# A nanobody against a Sphingomonadales DUF465 protein

The starting design was a 118-residue nanobody modelled against a DUF465 domain-containing protein from Sphingomonadales.

Target sequence: MSEHGQDLHSLFPQATDRLHDLKLNDAHFRTLADRYHALLGEITPIEDGTAPASDERLEDLKKQRLALLDQIGTLIAAEPA

Starting binder sequence: QVQLQESGGGLVQPGGSLRLSCAASGSGFHIVMMGWYRQVPGKERELVATINSDGTTRFADSARGRFTISRGNAKNTVYLQMNNLKPEDTAVYYCWSLYVLDPPSSTWGQGTQVTVSS

In silico complex, binder last:
């Protein structure tokens, strides 16, 4: 995937250490991050025209991406215990 | 494209207070997170505080207890209330935001100077 501008490190520039810690230590974060990256892999080919999808399907995928970013942002912003 | 406009900086005496504001402008976007960073000349930009879309906040240790962060009613504005200011708080304060306008992106404001001096 060459979506470097949309990867989590690019979107959360202050959070490199926090993202690394979450990836190693938080199974819920790993699930969310994996689903986020899978969504990017599905959306990009549709927008590039190399994969078919209805406009409604594409918009649904983008809504899921937004929901995942909100959830990931909450985990990144949460105070460590 | 989202643009951030900071305001509220200025000169204040030690122990004083300032309130910084940052407004996001544009259309068709959703703000995931907004916040404030600060920079002293010759040093890297450092986190001060962030607030995400559900109201979850994070503070740098230097700000915890003295600063609060909040969002306006429309959720496109963020405020940093800075109390008990100290000379070491002197810096340029930058608004930052992560937003979705398709694709997701982040952006910085131009900065506002805060100077704490007697």

Binder CDR1 and CDR2 lay along the helical stretch from target Leu66 to Ala77. CDR3 reached target Leu11, Phe12 and Pro13, plus a charged patch formed by target Glu47, Lys62 and Arg65. Numbering is sequential along each chain, and residues are the binder's unless marked as the target's. However plausible, all structures and binding effects here were computed, not measured.

## CDR2 and the target helix

Carrying Asp54→Gln, the binder formed a predicted interaction that roughly matched the starting design's. The aspartate had hydrogen-bonded to target Thr74, which the glutamine only grazed, suggesting that this bond mattered little. The substitution was not kept.

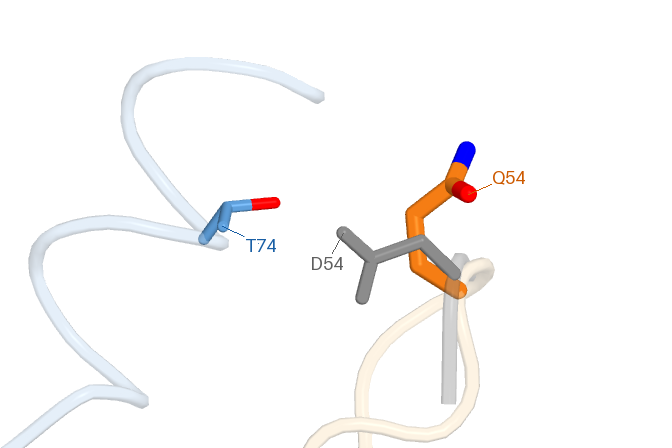
Asp54→Gln beside target Thr74, with the old side chain gray, the new one orange and the target blue. Throughout, dashed lines are the polar contacts of just the one model drawn; only those that persist from model to model count as bonds in the text.

Following Asn52→Ala, the modelled complex was far more stable, and this mutant became the current lead. The asparagine's hydrogen bond to target Thr74 gave way to faint contact with target Gly73, Thr74 and Ala77. Meanwhile His30, Met33 and Asp54 gained packing against target Asp70, Ala77 and Thr74, respectively. The smaller side chain probably let its neighbors settle against the helix.

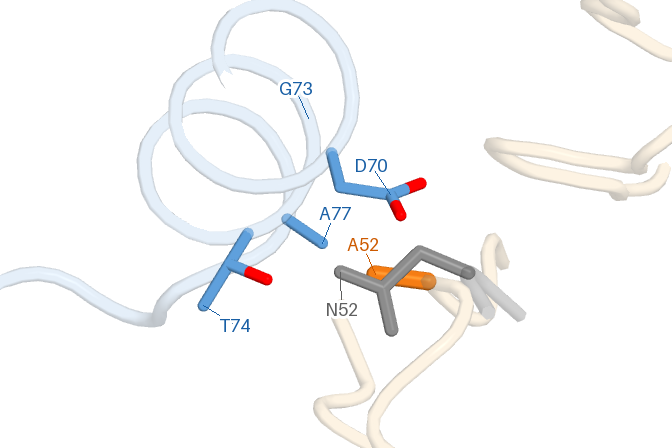
Asn52→Ala with target Asp70, Gly73, Thr74 and Ala77.

The predicted outcome of combining Thr50→Val, Asp54→Ser and Thr56→Ser was a gain of affinity, and all three were carried forward. Position 50 still just brushed target Ala77, Ser54 preserved the hydrogen bond to target Thr74, and Ser56 touched target Ala77 but no longer Ala78. Framework Tyr37 gained a hydrogen bond to the backbone of target Pro13. No single substitution could be credited.

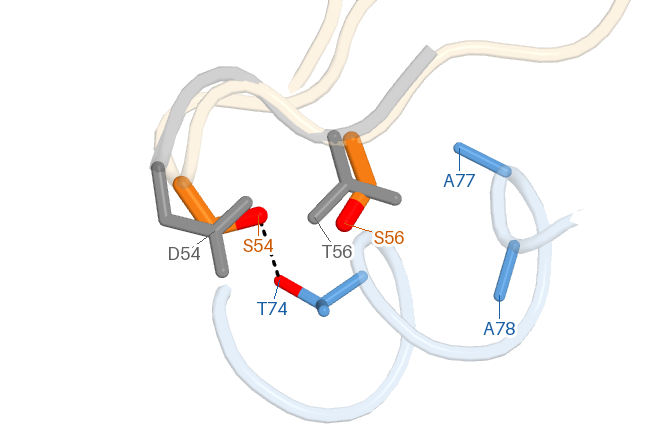
Thr56→Ser and Asp54→Ser with target Thr74, Ala77 and Ala78.

## CDR3 and the neighboring loops

For Ala52→Phe with Leu98→Pro and Val100→Leu, predicted binding was far lower. In the current lead, Leu98 rested on target Leu11 and Phe12, and Val100 on target Leu66. The mutant could not be placed reliably, leaving its contacts unknown. Phenylalanine may have crowded the helix, or proline may have distorted CDR3.

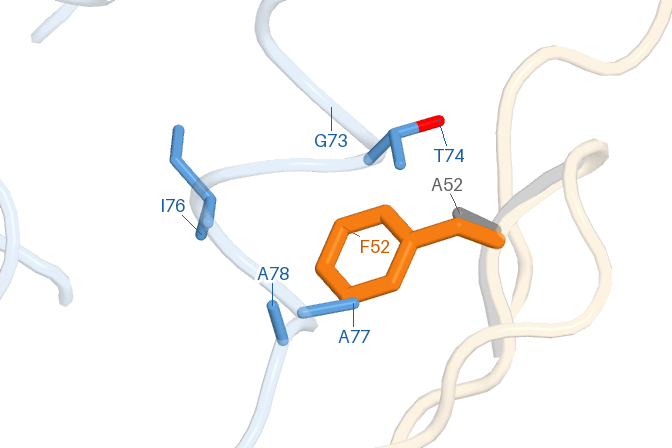
Ala52→Phe laid onto the earlier design's pose, near target Gly73, Thr74 and Ala77.

As a variant of the current lead, Pro103→Asn was a stronger predicted binder and was adopted. Proline had leaned on target Gln6, whereas asparagine hydrogen-bonded to target Glu47 and Arg65. Next door, Asp102 exchanged its salt bridge with target Arg65 for a backbone hydrogen bond. Either the new polar contacts or a less constrained loop could have helped.

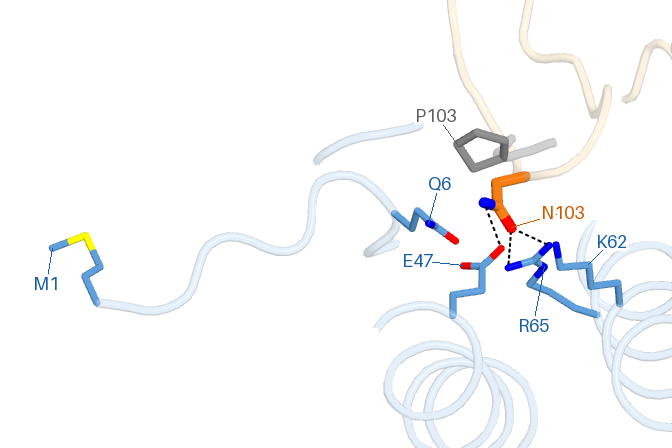
Pro103→Asn with target Gln6, Glu47, Lys62 and Arg65.

Carrying Trp96→Met, Asp102→Tyr and Pro104→His, the binder formed a far weaker predicted interaction than the current lead. Methionine lost the tryptophan's hold on target Phe12 and Pro13, and tyrosine gave up the salt bridge to target Lys62 and the backbone bond to target Arg65. Histidine retained most of the proline's partners. Losing aromatic packing and a charge pair together plausibly explained the drop.

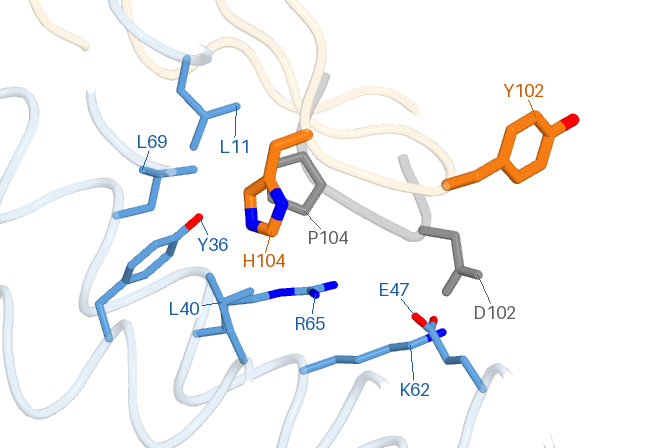
Pro104→His and Asp102→Tyr with target Leu11, Lys62, Arg65 and Leu69.

Following Ser56→Asp, Leu98→Arg and Asp102→Thr, the modelled complex was much less stable. Asp56 settled against target Thr74. Arg98 hydrogen-bonded to the backbone of target Leu11 but lost target Leu69, and Thr102 lacked the salt bridge to target Lys62. Placing a charge among hydrophobic residues while removing a paired one was probably costly.

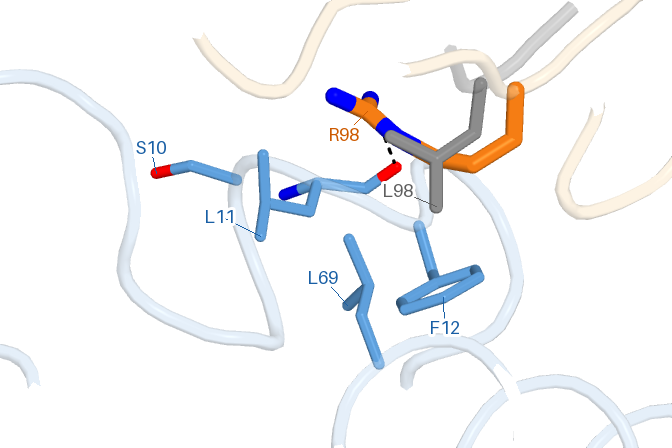
Leu98→Arg with target Ser10, Leu11, Phe12 and Leu69.

The prediction for His30→Thr, Leu98→Ile and Ser106→Tyr together was a loss of affinity. Thr30 lacked the histidine's hydrogen bond to target Asp70, and Ile98 held target Phe12 but lost target Leu11 and Leu69. Tyr106 added packing against target His4, Leu11 and Pro13, which apparently did not compensate.

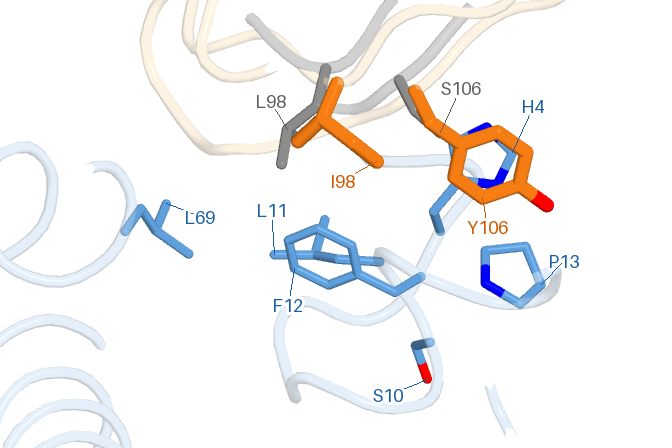
Ser106→Tyr and Leu98→Ile with target His4, Leu11, Phe12, Pro13 and Leu69.

## The helix end and CDR1

For Arg58→Tyr, predicted binding was lower. Although near the like charge of target Arg18, the arginine had hydrogen-bonded to the backbone of target Ile76 and Ala78. Tyrosine still lay against target Arg18 and Ala77, but those bonds gave way to a main-chain bond with target Ala77. Arginine likely suited the free carbonyls at the helix end.

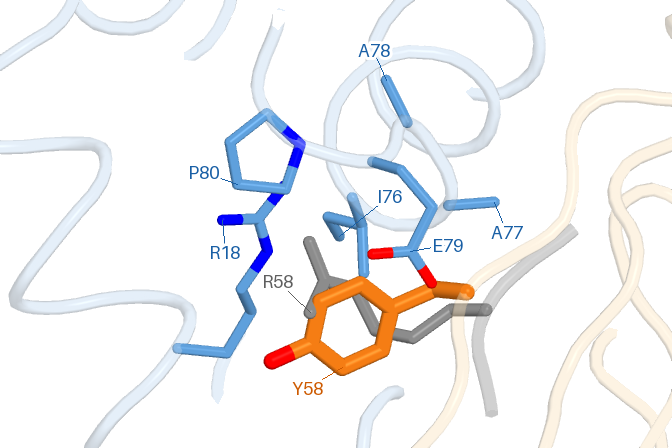
Arg58→Tyr with target Arg18, Ile76, Ala77 and Ala78.

The variant combining Ser54→Tyr, Arg58→Pro and Phe59→Leu was a weaker predicted binder than the current lead. Tyr54 traded the hydrogen bond to target Thr74 for packing against target Asp70, Pro58 lost the bonds at the helix end, and Leu59 engaged target Ala77 instead of Glu79. The salt bridge from Arg64 to target Glu79 also disappeared. Any of these changes could have contributed.

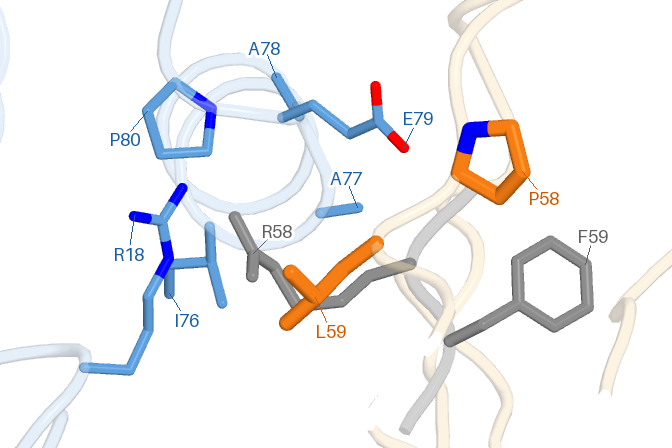
Arg58→Pro and Phe59→Leu with target Ile76, Ala77, Ala78 and Glu79.

Carrying Val32→His in CDR1, the binder was predicted to interact more weakly than the current lead. Histidine kept the valine's contact with target Leu69, added target Leu66 and hydrogen-bonded to target Asp70, so the local contacts did not explain the result. Its bulk may have disturbed CDR3, which lost packing against target Lys62 and Gln6.

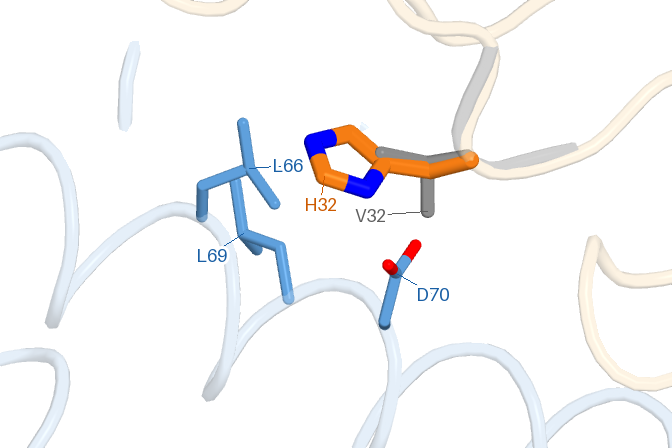
Val32→His with target Leu66, Leu69 and Asp70.

## The CDR3 tip and the CDR2 flank

Following Asn103→Ser, the modelled complex was about equally stable, and the current lead stayed. Serine only skimmed target Gln6, Glu47 and Arg65, so the asparagine's hydrogen bonds appeared dispensable.

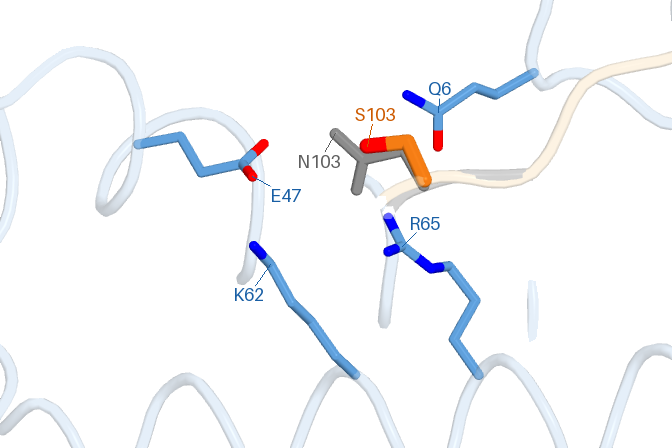
Asn103→Ser with target Gln6, Glu47, Lys62 and Arg65.

The predicted outcome of Ser56→Thr, Asn103→Asp and Ser106→Ile was essentially no change in affinity, and none was kept. Asp103 formed salt bridges with target Lys62 and Arg65 but sat near the negative target Glu47. Thr56 gained packing against target Ala77 and Ala78, and Ile106 against target Leu11, while Trp96 lost target Phe12. Gains and costs may have cancelled.

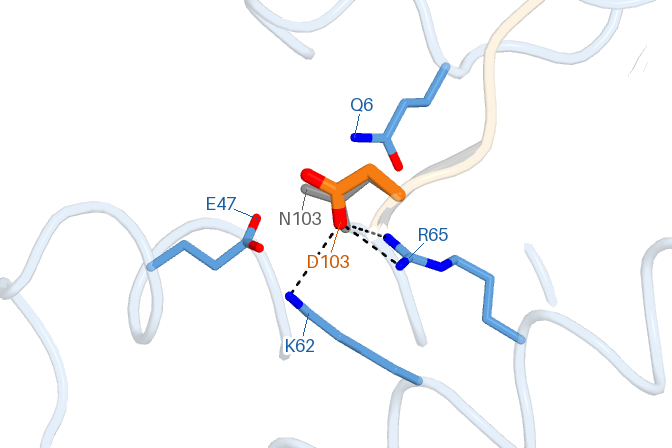
Asn103→Asp with target Gln6, Glu47, Lys62 and Arg65.

For Asn103→Arg, predicted binding held about steady, and asparagine was retained. Arginine rested on target Gln6 without the hydrogen bonds to target Glu47 and Arg65. With such different side chains tolerated, the earlier gain at this position probably came from removing proline.

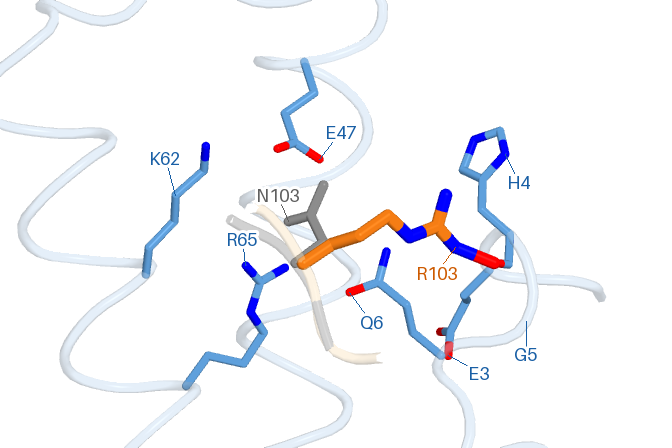
Asn103→Arg with target Gln6, Glu47, Lys62 and Arg65.

The variant with Ile31→Tyr, Ala52→Pro and Pro104→Ala was a far weaker predicted binder. Position 31, already marginal, made no lasting contact. Pro52 pressed on target Thr74 and Ala77, while the Ser54 side chain lost its bond to target Thr74. Ala104 no longer covered target Arg65 and Leu69. A distorted CDR2, reduced CDR3 packing or both could have been responsible.

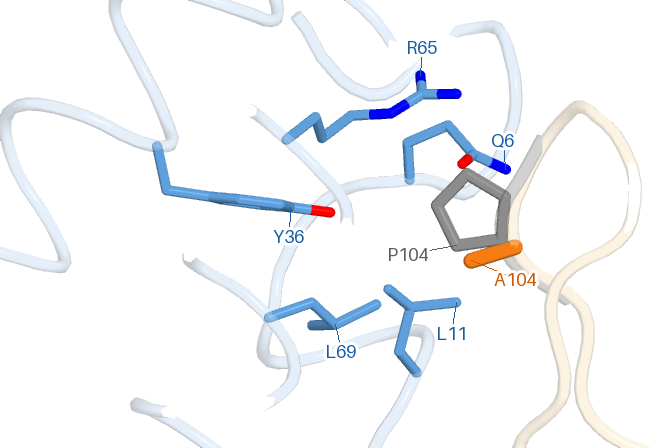
Pro104→Ala with target Gln6, Leu11, Arg65 and Leu69.

Carrying Ser56→Thr alone, the binder roughly matched the current lead in predicted strength, and serine stayed. The added methyl group brought packing against target Ala77 and Ala78, while Arg58 lost its bond to target Ile76. This reversal suggested that Thr56→Ser had contributed little earlier.

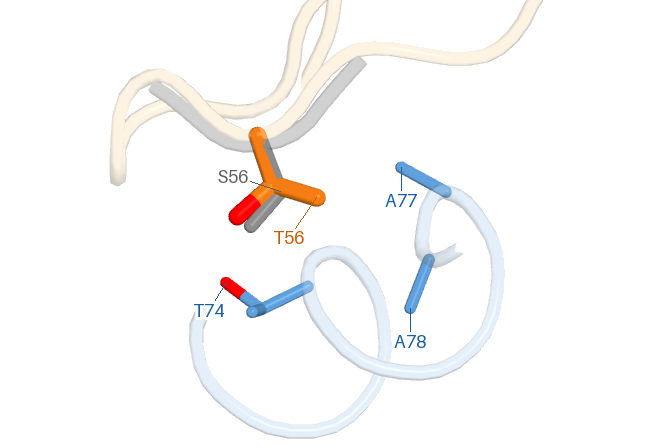
Ser56→Thr with target Thr74, Ala77 and Ala78.

Following Arg58→Glu, the modelled complex was less stable. Glutamate kept contact with target Ala77 but formed no salt bridge with target Arg18. Its side chain could not donate the arginine's hydrogen bonds to the target backbone, which again pointed to their importance.

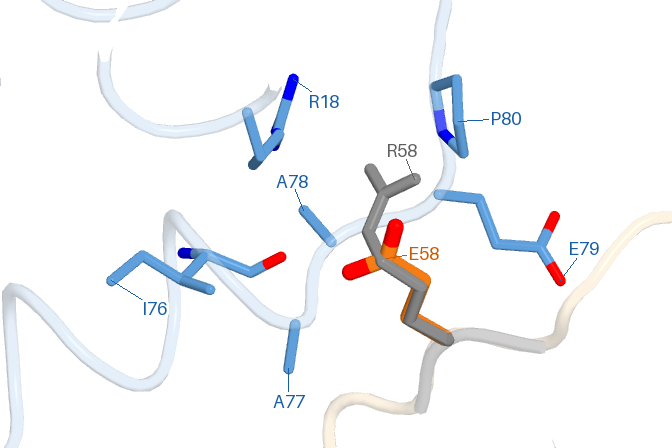
Arg58→Glu with target Arg18, Ile76, Ala77, Ala78 and Glu79.

## The whole interface

The best design carried Thr50→Val, Asn52→Ala, Asp54→Ser, Thr56→Ser and Pro103→Asn. It was predicted to bind far better than the starting design, with a confidently modelled interface.

Final binder sequence: QVQLQESGGGLVQPGGSLRLSCAASGSGFHIVMMGWYRQVPGKERELVAVIASSGSTRFADSARGRFTISRGNAKNTVYLQMNNLKPEDTAVYYCWSLYVLDNPSSTWGQGTQVTVSS

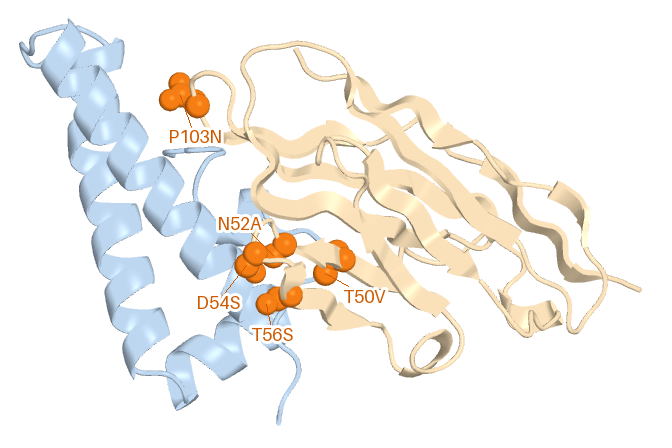
The final complex, with the target pale blue, the binder pale orange and side chains that differ from the start as orange spheres.

Along the target helix, the predictions favored a small alanine at 52, compact Val32, and Arg58 donating hydrogen bonds at the helix end. His30 and Ser53 supplied polar partners for target Asp70. In CDR3, they favored keeping Trp96, Leu98 and Pro104 over the hydrophobic surface of target Leu11, Phe12, Pro13 and Leu69, and Asp102 beside target Lys62, although these four were only changed alongside other positions. Position 103 accepted varied polar or charged residues, and 56 took serine or threonine.

The predictions argued against proline at 103, histidine at 32 and replacing Arg58, and less directly against bulk at 52 or charge at 98. Extra contacts alone did not ensure better predicted binding: the largest gain came from giving up a hydrogen bond for a smaller side chain.